# Fitting an antibody to an acidic edge

A surface that mixes exposed hydrophobic side chains with carboxylates poses a chemical problem: a binder has to cover the oily parts without stripping water from charges it cannot pair. Our site is such a surface, a run of strands and loops on the 2-oxoglutarate carboxylase large subunit from Atribacterota (the sequence may be just one domain). The binder is an antibody Fv.

Target: MRKFKVRVNGEEFEVEVSEVNESREDGKIQVEKIKRIPREITPTNAPMQVTTVLRAPMPGRVLSVQVKKGERVSGGHVAIILEAMKMENEIQIENEGIVTQVFVEENDTVDTGDPLLECEENPRDIS

Starting antibody: VH: EVQLLESGGGLVQPGGSLRLSCAVSGISMLYQNMNWVRQAPGKGLEWIGIIQPDGSTEYATWAKGRFTISRDNSKNTVYLQMNSLRAEDTAVYYCARGRARPSRNSGKLLWGQGTLVTVSS VL: DIQMTQSPSSVSASVGDRVTITCQSSPSISSNLLSWYQQKPGKAPKLLIYEASTLYSGVPSRFSGSGSGTDFTLTISSLQPEDFATYYCGGFDDSTSRFTFGGGTKVEIK

Folding the sequences together gives this model.
Amino acid sequence: MRKFKVRVNGEEFEVEVSEVNESREDGKIQVEKIKRIPREITPTNAPMQVTTVLRAPMPGRVLSVQVKKGERVSGGHVAIILEAMKMENEIQIENEGIVTQVFVEENDTVDTGDPLLECEENPRDIS
Amino acid sequence: EVQLLESGGGLVQPGGSLRLSCAVSGISMLYQNMNWVRQAPGKGLEWIGIIQPDGSTEYATWAKGRFTISRDNSKNTVYLQMNSLRAEDTAVYYCARGRARPSRNSGKLLWGQGTLVTVSS
Amino acid sequence: DIQMTQSPSSVSASVGDRVTITCQSSPSISSNLLSWYQQKPGKAPKLLIYEASTLYSGVPSRFSGSGSGTDFTLTISSLQPEDFATYYCGGFDDSTSRFTFGGGTKVEIK
């Protein structure tokens, strides 16, 4: 753990990061903990890690996956090479962060909006 | 380097039970359907059943009631519980993965190495 | 369950021969849910073709798939020594989430 984000991501941090702002009855969304989406749920005083899902911008075939789970990447890092309309398209991770899940592999056919990978990103307001 | 690794096979007596595991590495199961397929010695491939990301399952008619598939997404692992085993259940058991919603299902299956189950007295 | 009837059950062929294997489904299935697999003795099946005609990465171009509806074909245009194996078709029924394999075709050296 490098720095401390207080927050408990589903329960082990103080000031935890992916705090589940889901202090609601069904608080436990379910095993995958996909509740990290509504940004407004998180009181923003935390480490400000943002969980984002990189999605296919167009239909195509995955030619290569250039990242692995756990890899730290910089903004603009090419994560996926996607073949669309007989052209190679570089799909980049926008912000610095850590790849937390990879959802595709070489030869997967995807449609617009299909999830490719998940990152925990450091907002630029953290130096 | 996506890998599927089956484990838990071995020798079991008729009437016994066995639980197989399939650990997935290199890709998240969150958008994968997971299948179990078996192959008796010298025979063809026989689909057992499937479990979707949401935990819903379907089984081959012959497997219903004796075989149960479950998954633990936090461990990226799928399981096959086999009960009331018989000699004809002797086979290599494979797990295989396919894409699930929201991703388009392309009908393709990508396979693990298999684990041998022998049902014999 | 859909049924996949694969023929022939075996074929004896020489290197360089053209080999054709057929798979019939009952009822019909969408071609984008039909796949072909190669299996060598003691090994797990390997995907060759998916969506009826799309080659999986790394599969030689001598393999091709075609067909739709109820009739599907795998063709090996010029058989090579490493192609002696058993081949299976597989079909996924998206409406029921069930998968079925054909009975297999063993391609043997003549």

Residues are numbered sequentially along each chain. Every structure and binding effect here is computed, not measured, and could be mistaken. Each design is built on and compared with the best so far, the working design.

## 1. Heavy-chain Y31G and P102A

Does this variant bind at least as well as the starting antibody?

Prediction: No, it falls far short. Tyr31 in CDR-H1 originally rests against target Phe103 and Pro115, while Pro102 in CDR-H3 only grazes target Asp114 and Pro115. Losing a ring and loosening both loops could each hurt, but the variant cannot be placed reliably.

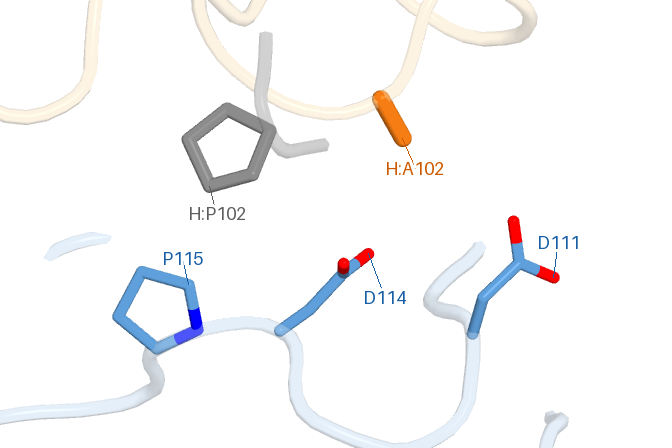
Heavy-chain P102A near target Asp111, Asp114 and Pro115, with the old side chain gray, the new one orange and the target's residues blue. These views use one predicted model apiece and draw its polar contacts as dashes; the discussion ignores those that don't recur across predictions.

## 2. Heavy-chain L30I and light-chain E51P

Should we expect poorer binding?

Prediction: Yes, poorer binding is expected. Leu30 lies against target Phe103, and Glu51 in CDR-L2 brushes target Thr109. Isoleucine's branching or proline's rigid backbone may fit badly, though the modelled complex is too uncertain to tell.

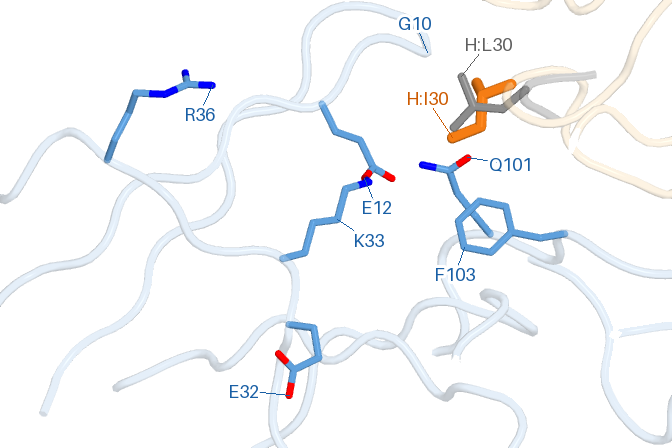
Heavy-chain L30I with nearby target residues, including Gln101 and Phe103.

## 3. Heavy-chain S106G and light-chain Y56L

What do these mutations do to binding?

Prediction: They strengthen it. Leu56 in CDR-L2 sits against target Asn107 as tyrosine did, and heavy-chain position 106 has no steady contact either way. Elsewhere, heavy-chain Gln32 gains a hydrogen bond to the target's Phe103 backbone, and heavy-chain Arg97 a salt bridge to target Asp108, so the benefit may be indirect. Both mutations enter the working design.

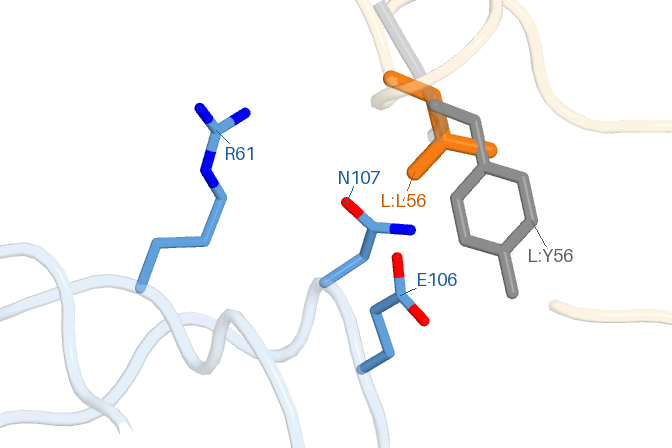
Light-chain Y56L beside target Arg61, Glu106 and Asn107.

## 4. Heavy-chain Y31D and light-chain S57G

Is this a gain, a loss or neutral?

Prediction: A large loss. Ser57 in CDR-L2 had a backbone hydrogen bond to target Asn107, which glycine could in principle keep. Aspartate is the likelier culprit, bringing negative charge to a hydrophobic patch on an acidic surface, but no trustworthy pose emerges.

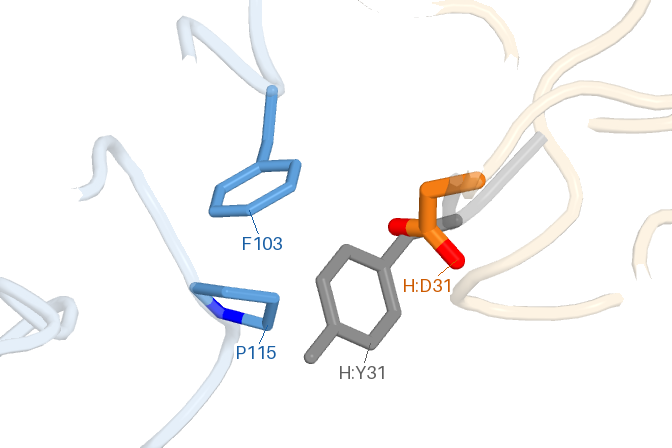
Heavy-chain Y31D beside target Phe103 and Pro115.

## 5. Heavy-chain Y31I and light-chain S57I

Can this variant equal the working design?

Prediction: Yes, it roughly matches it. Ile31 still covers target Phe103 and Pro115. Ile57 keeps the backbone bond to target Asn107 and adds packing against it, Leu63 and Glu106, while light-chain Tyr50 and Leu55 gain hydrogen bonds to target Arg61. The extra contacts bring no net advantage, so neither mutation is kept.

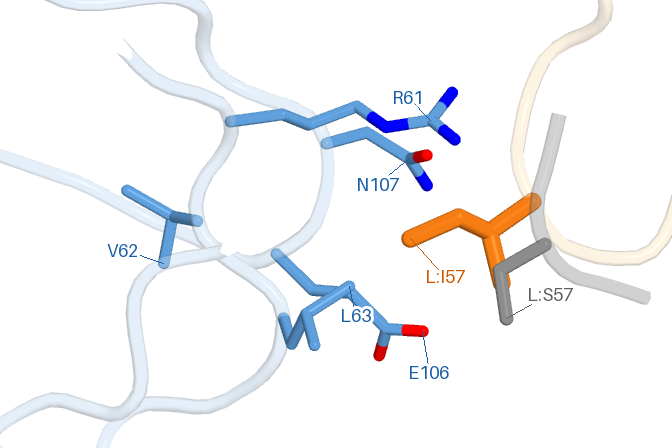
Light-chain S57I among target Arg61, Val62, Leu63, Glu106 and Asn107.

## 6. Heavy-chain Y31I and light-chain L55Y

Might this pairing bind more poorly?

Prediction: Yes, it should. Ile31 again preserves tyrosine's contacts, and CDR-L2 position 55 has no steady hold on the target with either residue. The contacts leave the drop unexplained: Tyr55 may disturb its loop, or S57I may have masked a cost of Ile31 in design 5.

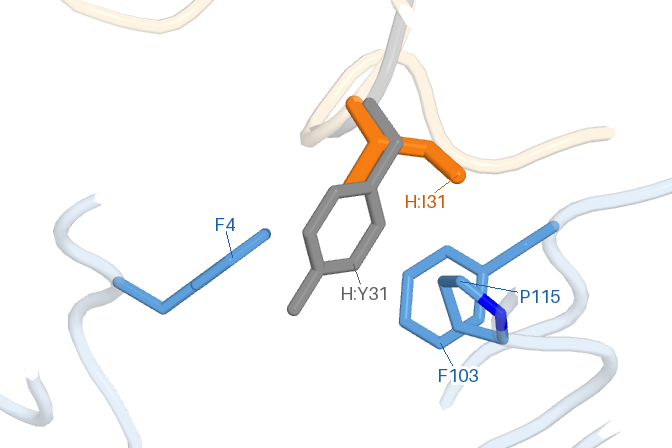
Heavy-chain Y31I near target Phe4, Phe103 and Pro115, with the old binder laid onto the new pose.

## 7. Heavy-chain R97V, N105Y and K108S

How do these CDR-H3 mutations affect binding?

Prediction: They weaken it greatly. Arg97 was pairing with target Glu105 and Asp108, while Asn105 and Lys108 hydrogen-bonded to the target backbone at Thr109 and Asn107, respectively. The new arrangement is uncertain, but removing two positive charges opposite acidic residues is a plausible cause.

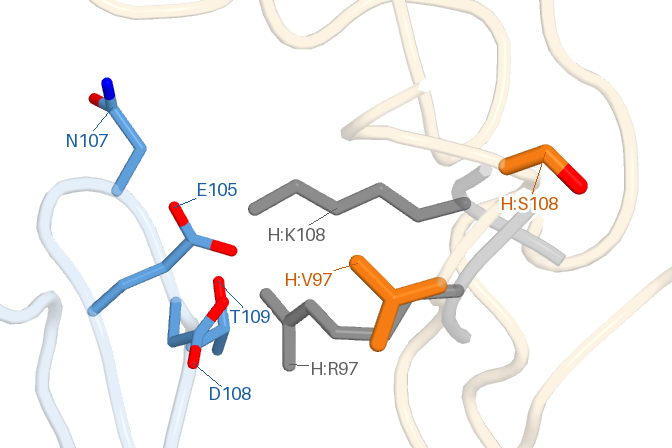
Heavy-chain R97V and K108S near target Glu105, Asn107, Asp108 and Thr109, with the variant laid onto the earlier pose.

## 8. Heavy-chain Q32R and N105G

Gain, loss or neutral?

Prediction: A large gain. Arg32 in CDR-H1 keeps glutamine's hydrogen bond to the target's Phe103 backbone and adds salt bridges to Glu105 and Asp108. Gly105 gives up asparagine's hold on target Thr109, and heavy-chain Arg97 and Arg99 lose some contacts too. A guanidinium group serving both carboxylates probably outweighs those losses, although glycine may contribute. Both mutations carry forward.

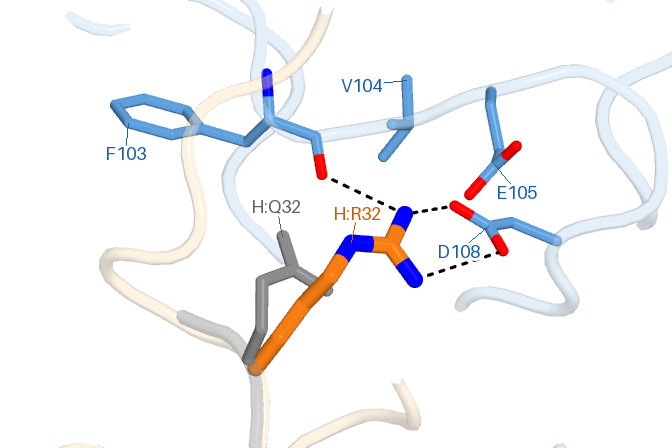
Heavy-chain Q32R beside target Phe103, Val104, Glu105 and Asp108, with the old binder laid onto the new pose.

## 9. Heavy-chain G98Q with light-chain L34F and F99W

Does this variant clear the bar set by the working design?

Prediction: Yes, and surpasses it. None of these positions, in CDR-H3, CDR-L1 and CDR-L3, steadily touches the target before or after. Yet heavy-chain Arg99 and Arg104 gain hydrogen bonds to the target backbone at Thr109 and Val110, respectively, while heavy-chain Lys108 loses its bond to Asn107. The larger side chains may reposition CDR-H3 from behind. All three are kept.

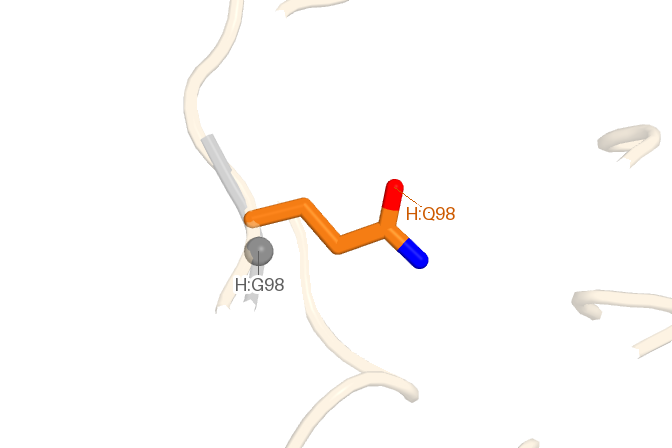
Heavy-chain G98Q, with no target residue close enough to draw.

## 10. Heavy-chain S28R and R104M

Would we expect weaker binding here?

Prediction: Yes, much weaker. Ser28 in CDR-H1 had nestled against target Gln101 and Phe103, hydrogen-bonding to Gln101 and, backbone to backbone, to Val102. Arg104 had bonded to target Val110 and paired with Asp111. Arginine may crowd the first site and methionine cannot form the salt bridge, though no dependable pose confirms either explanation.

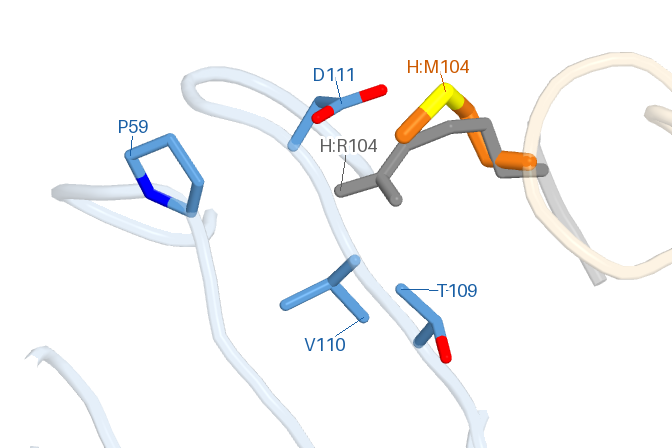
Heavy-chain R104M near target Pro59, Thr109, Val110 and Asp111, with the variant laid onto the earlier pose.

## 11. Heavy-chain L30I and R97K with light-chain Y50P

What happens to binding?

Prediction: It weakens. Ile30 and Lys97 preserve the contacts with target Phe103 and Glu105, respectively. In the framework, however, Pro50 loses tyrosine's packing and hydrogen bond to target Asn107, and light-chain Ser57 also lets go of that residue. This loosened grip may explain the decline, but L30I appeared in design 2 as well.

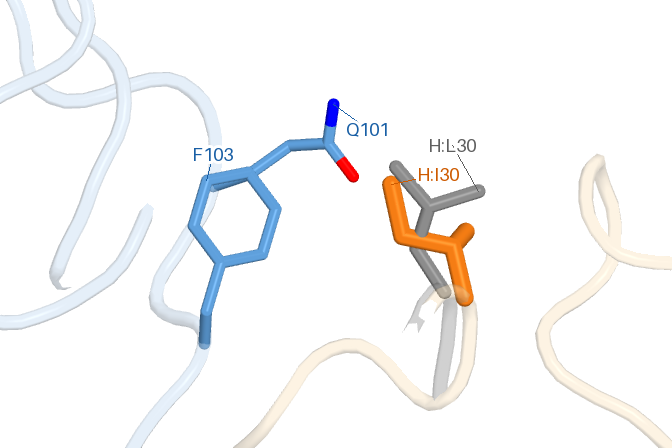
Heavy-chain L30I beside target Gln101 and Phe103.

## 12. Heavy-chain E58Y and light-chain T96S

Do these count as a gain, a loss or neutral?

Prediction: Neutral. Neither position, in CDR-H2 and CDR-L3, engages the target steadily with the old or new side chain, which fits the lack of effect. The working design stays as it is.

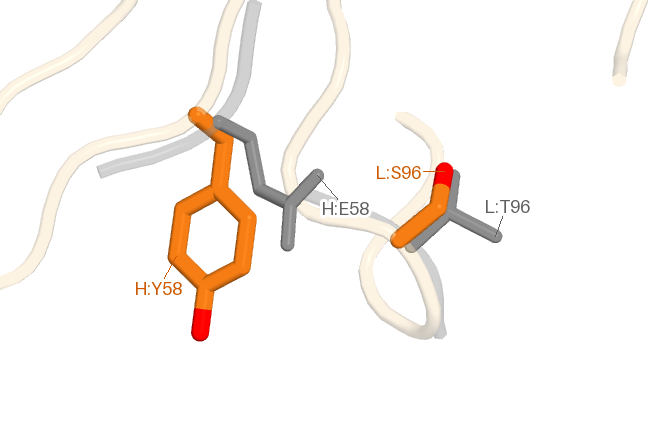
Heavy-chain E58Y and light-chain T96S, with no target residue close enough to draw.

## 13. Heavy-chain I27M and L30A

Is this variant at least as good as the working design?

Prediction: No, it falls short. Met27 in CDR-H1 retains isoleucine's contacts with target Val104 and Glu105 but misses Phe103, which the smaller Ala30 still touches. Thinner coverage of that ring probably costs binding. Light-chain Tyr50 also releases target Asn107, and heavy-chain Lys108 loses its salt bridge to target Asp108.

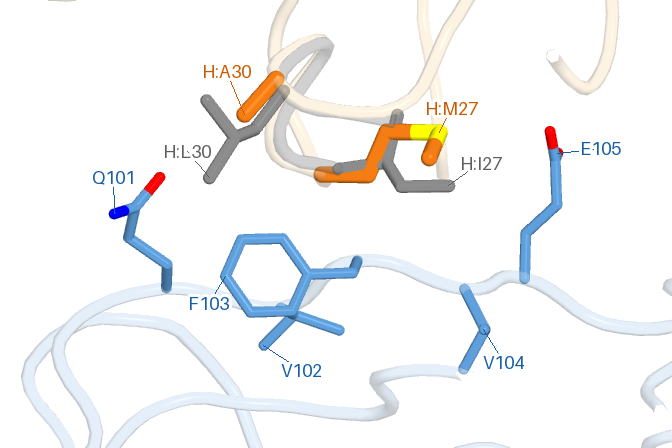
Heavy-chain I27M and L30A along target Gln101 to Glu105, with the old binder laid onto the new pose.

## 14. Heavy-chain Y31G and R32L

Is poorer binding likely?

Prediction: Yes, far poorer. Neither new residue holds the target. Gone are tyrosine's packing on target Phe103 and Pro115, and arginine's backbone hydrogen bond and salt bridges to Glu105 and Asp108. Hydrophobic and charged anchors disappear together, so their costs cannot be separated.

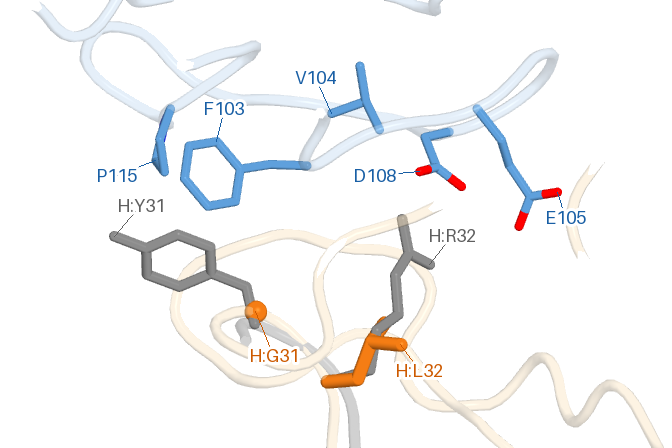
Heavy-chain Y31G and R32L near target Phe103, Glu105, Asp108 and Pro115.

## 15. Heavy-chain Y31R and S103A

What effect does this pair have on binding?

Prediction: It weakens binding sharply. Arg31 still lies against target Phe103 and Pro115, and Ala103 in CDR-H3 skims target Asp114 as serine did. Such similar contacts explain little, though arginine may pay for placing an unpaired charge on a hydrophobic patch.

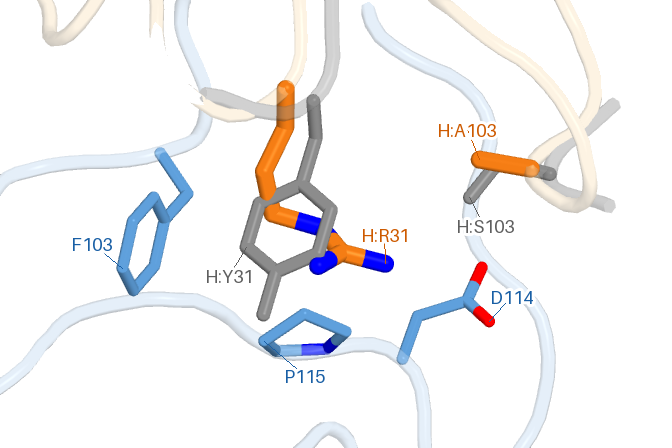
Heavy-chain Y31R and S103A near target Phe103, Asp114 and Pro115.

## What this target wants

The best is design 9, predicted to bind far better than the start. It carries heavy-chain Q32R, G98Q, N105G and S106G, and light-chain L34F, Y56L and F99W.

Final antibody: VH: EVQLLESGGGLVQPGGSLRLSCAVSGISMLYRNMNWVRQAPGKGLEWIGIIQPDGSTEYATWAKGRFTISRDNSKNTVYLQMNSLRAEDTAVYYCARQRARPSRGGGKLLWGQGTLVTVSS VL: DIQMTQSPSSVSASVGDRVTITCQSSPSISSNLFSWYQQKPGKAPKLLIYEASTLLSGVPSRFSGSGSGTDFTLTISSLQPEDFATYYCGGFDDSTSRWTFGGGTKVEIK

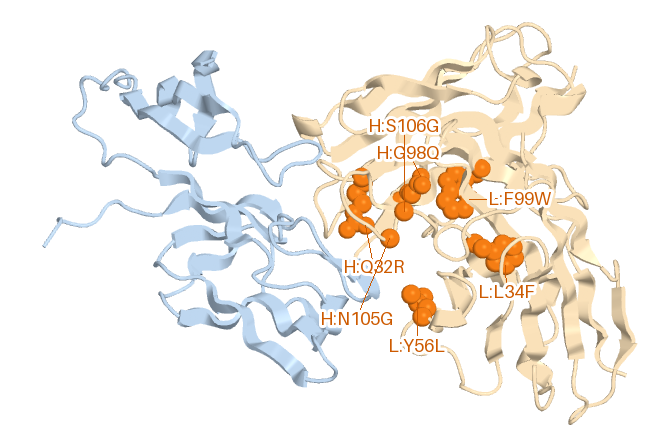
The final complex, with the target pale blue, the antibody pale orange and the mutated side chains as orange spheres.

The predictions favor hydrophobic cover for target Phe103 from heavy-chain Ile27, Leu30 and Tyr31, with little Ser28 hydrogen-bonding alongside. Isoleucine can stand in at position 31 in one pairing, but every variant with glycine or a charge there fares far worse.

They also favor positive charges that meet specific carboxylates. Heavy-chain Arg32 and Arg97 pair with target Glu105; Arg32, Arg99 and Lys108 with Asp108; Arg104 with Asp111; and Arg99 with Asp114. Light-chain Tyr50, Leu56 and Ser57 hold target Asn107 through packing and hydrogen bonds, and residues with no contact of their own may help shape the loops.

Since the mutations come in groups, individual roles remain inferences. Taken together, the predictions argue against thinning the cover on Phe103, removing paired charges, loosening the grip on Asn107, or adding arginine where it has no acidic partner.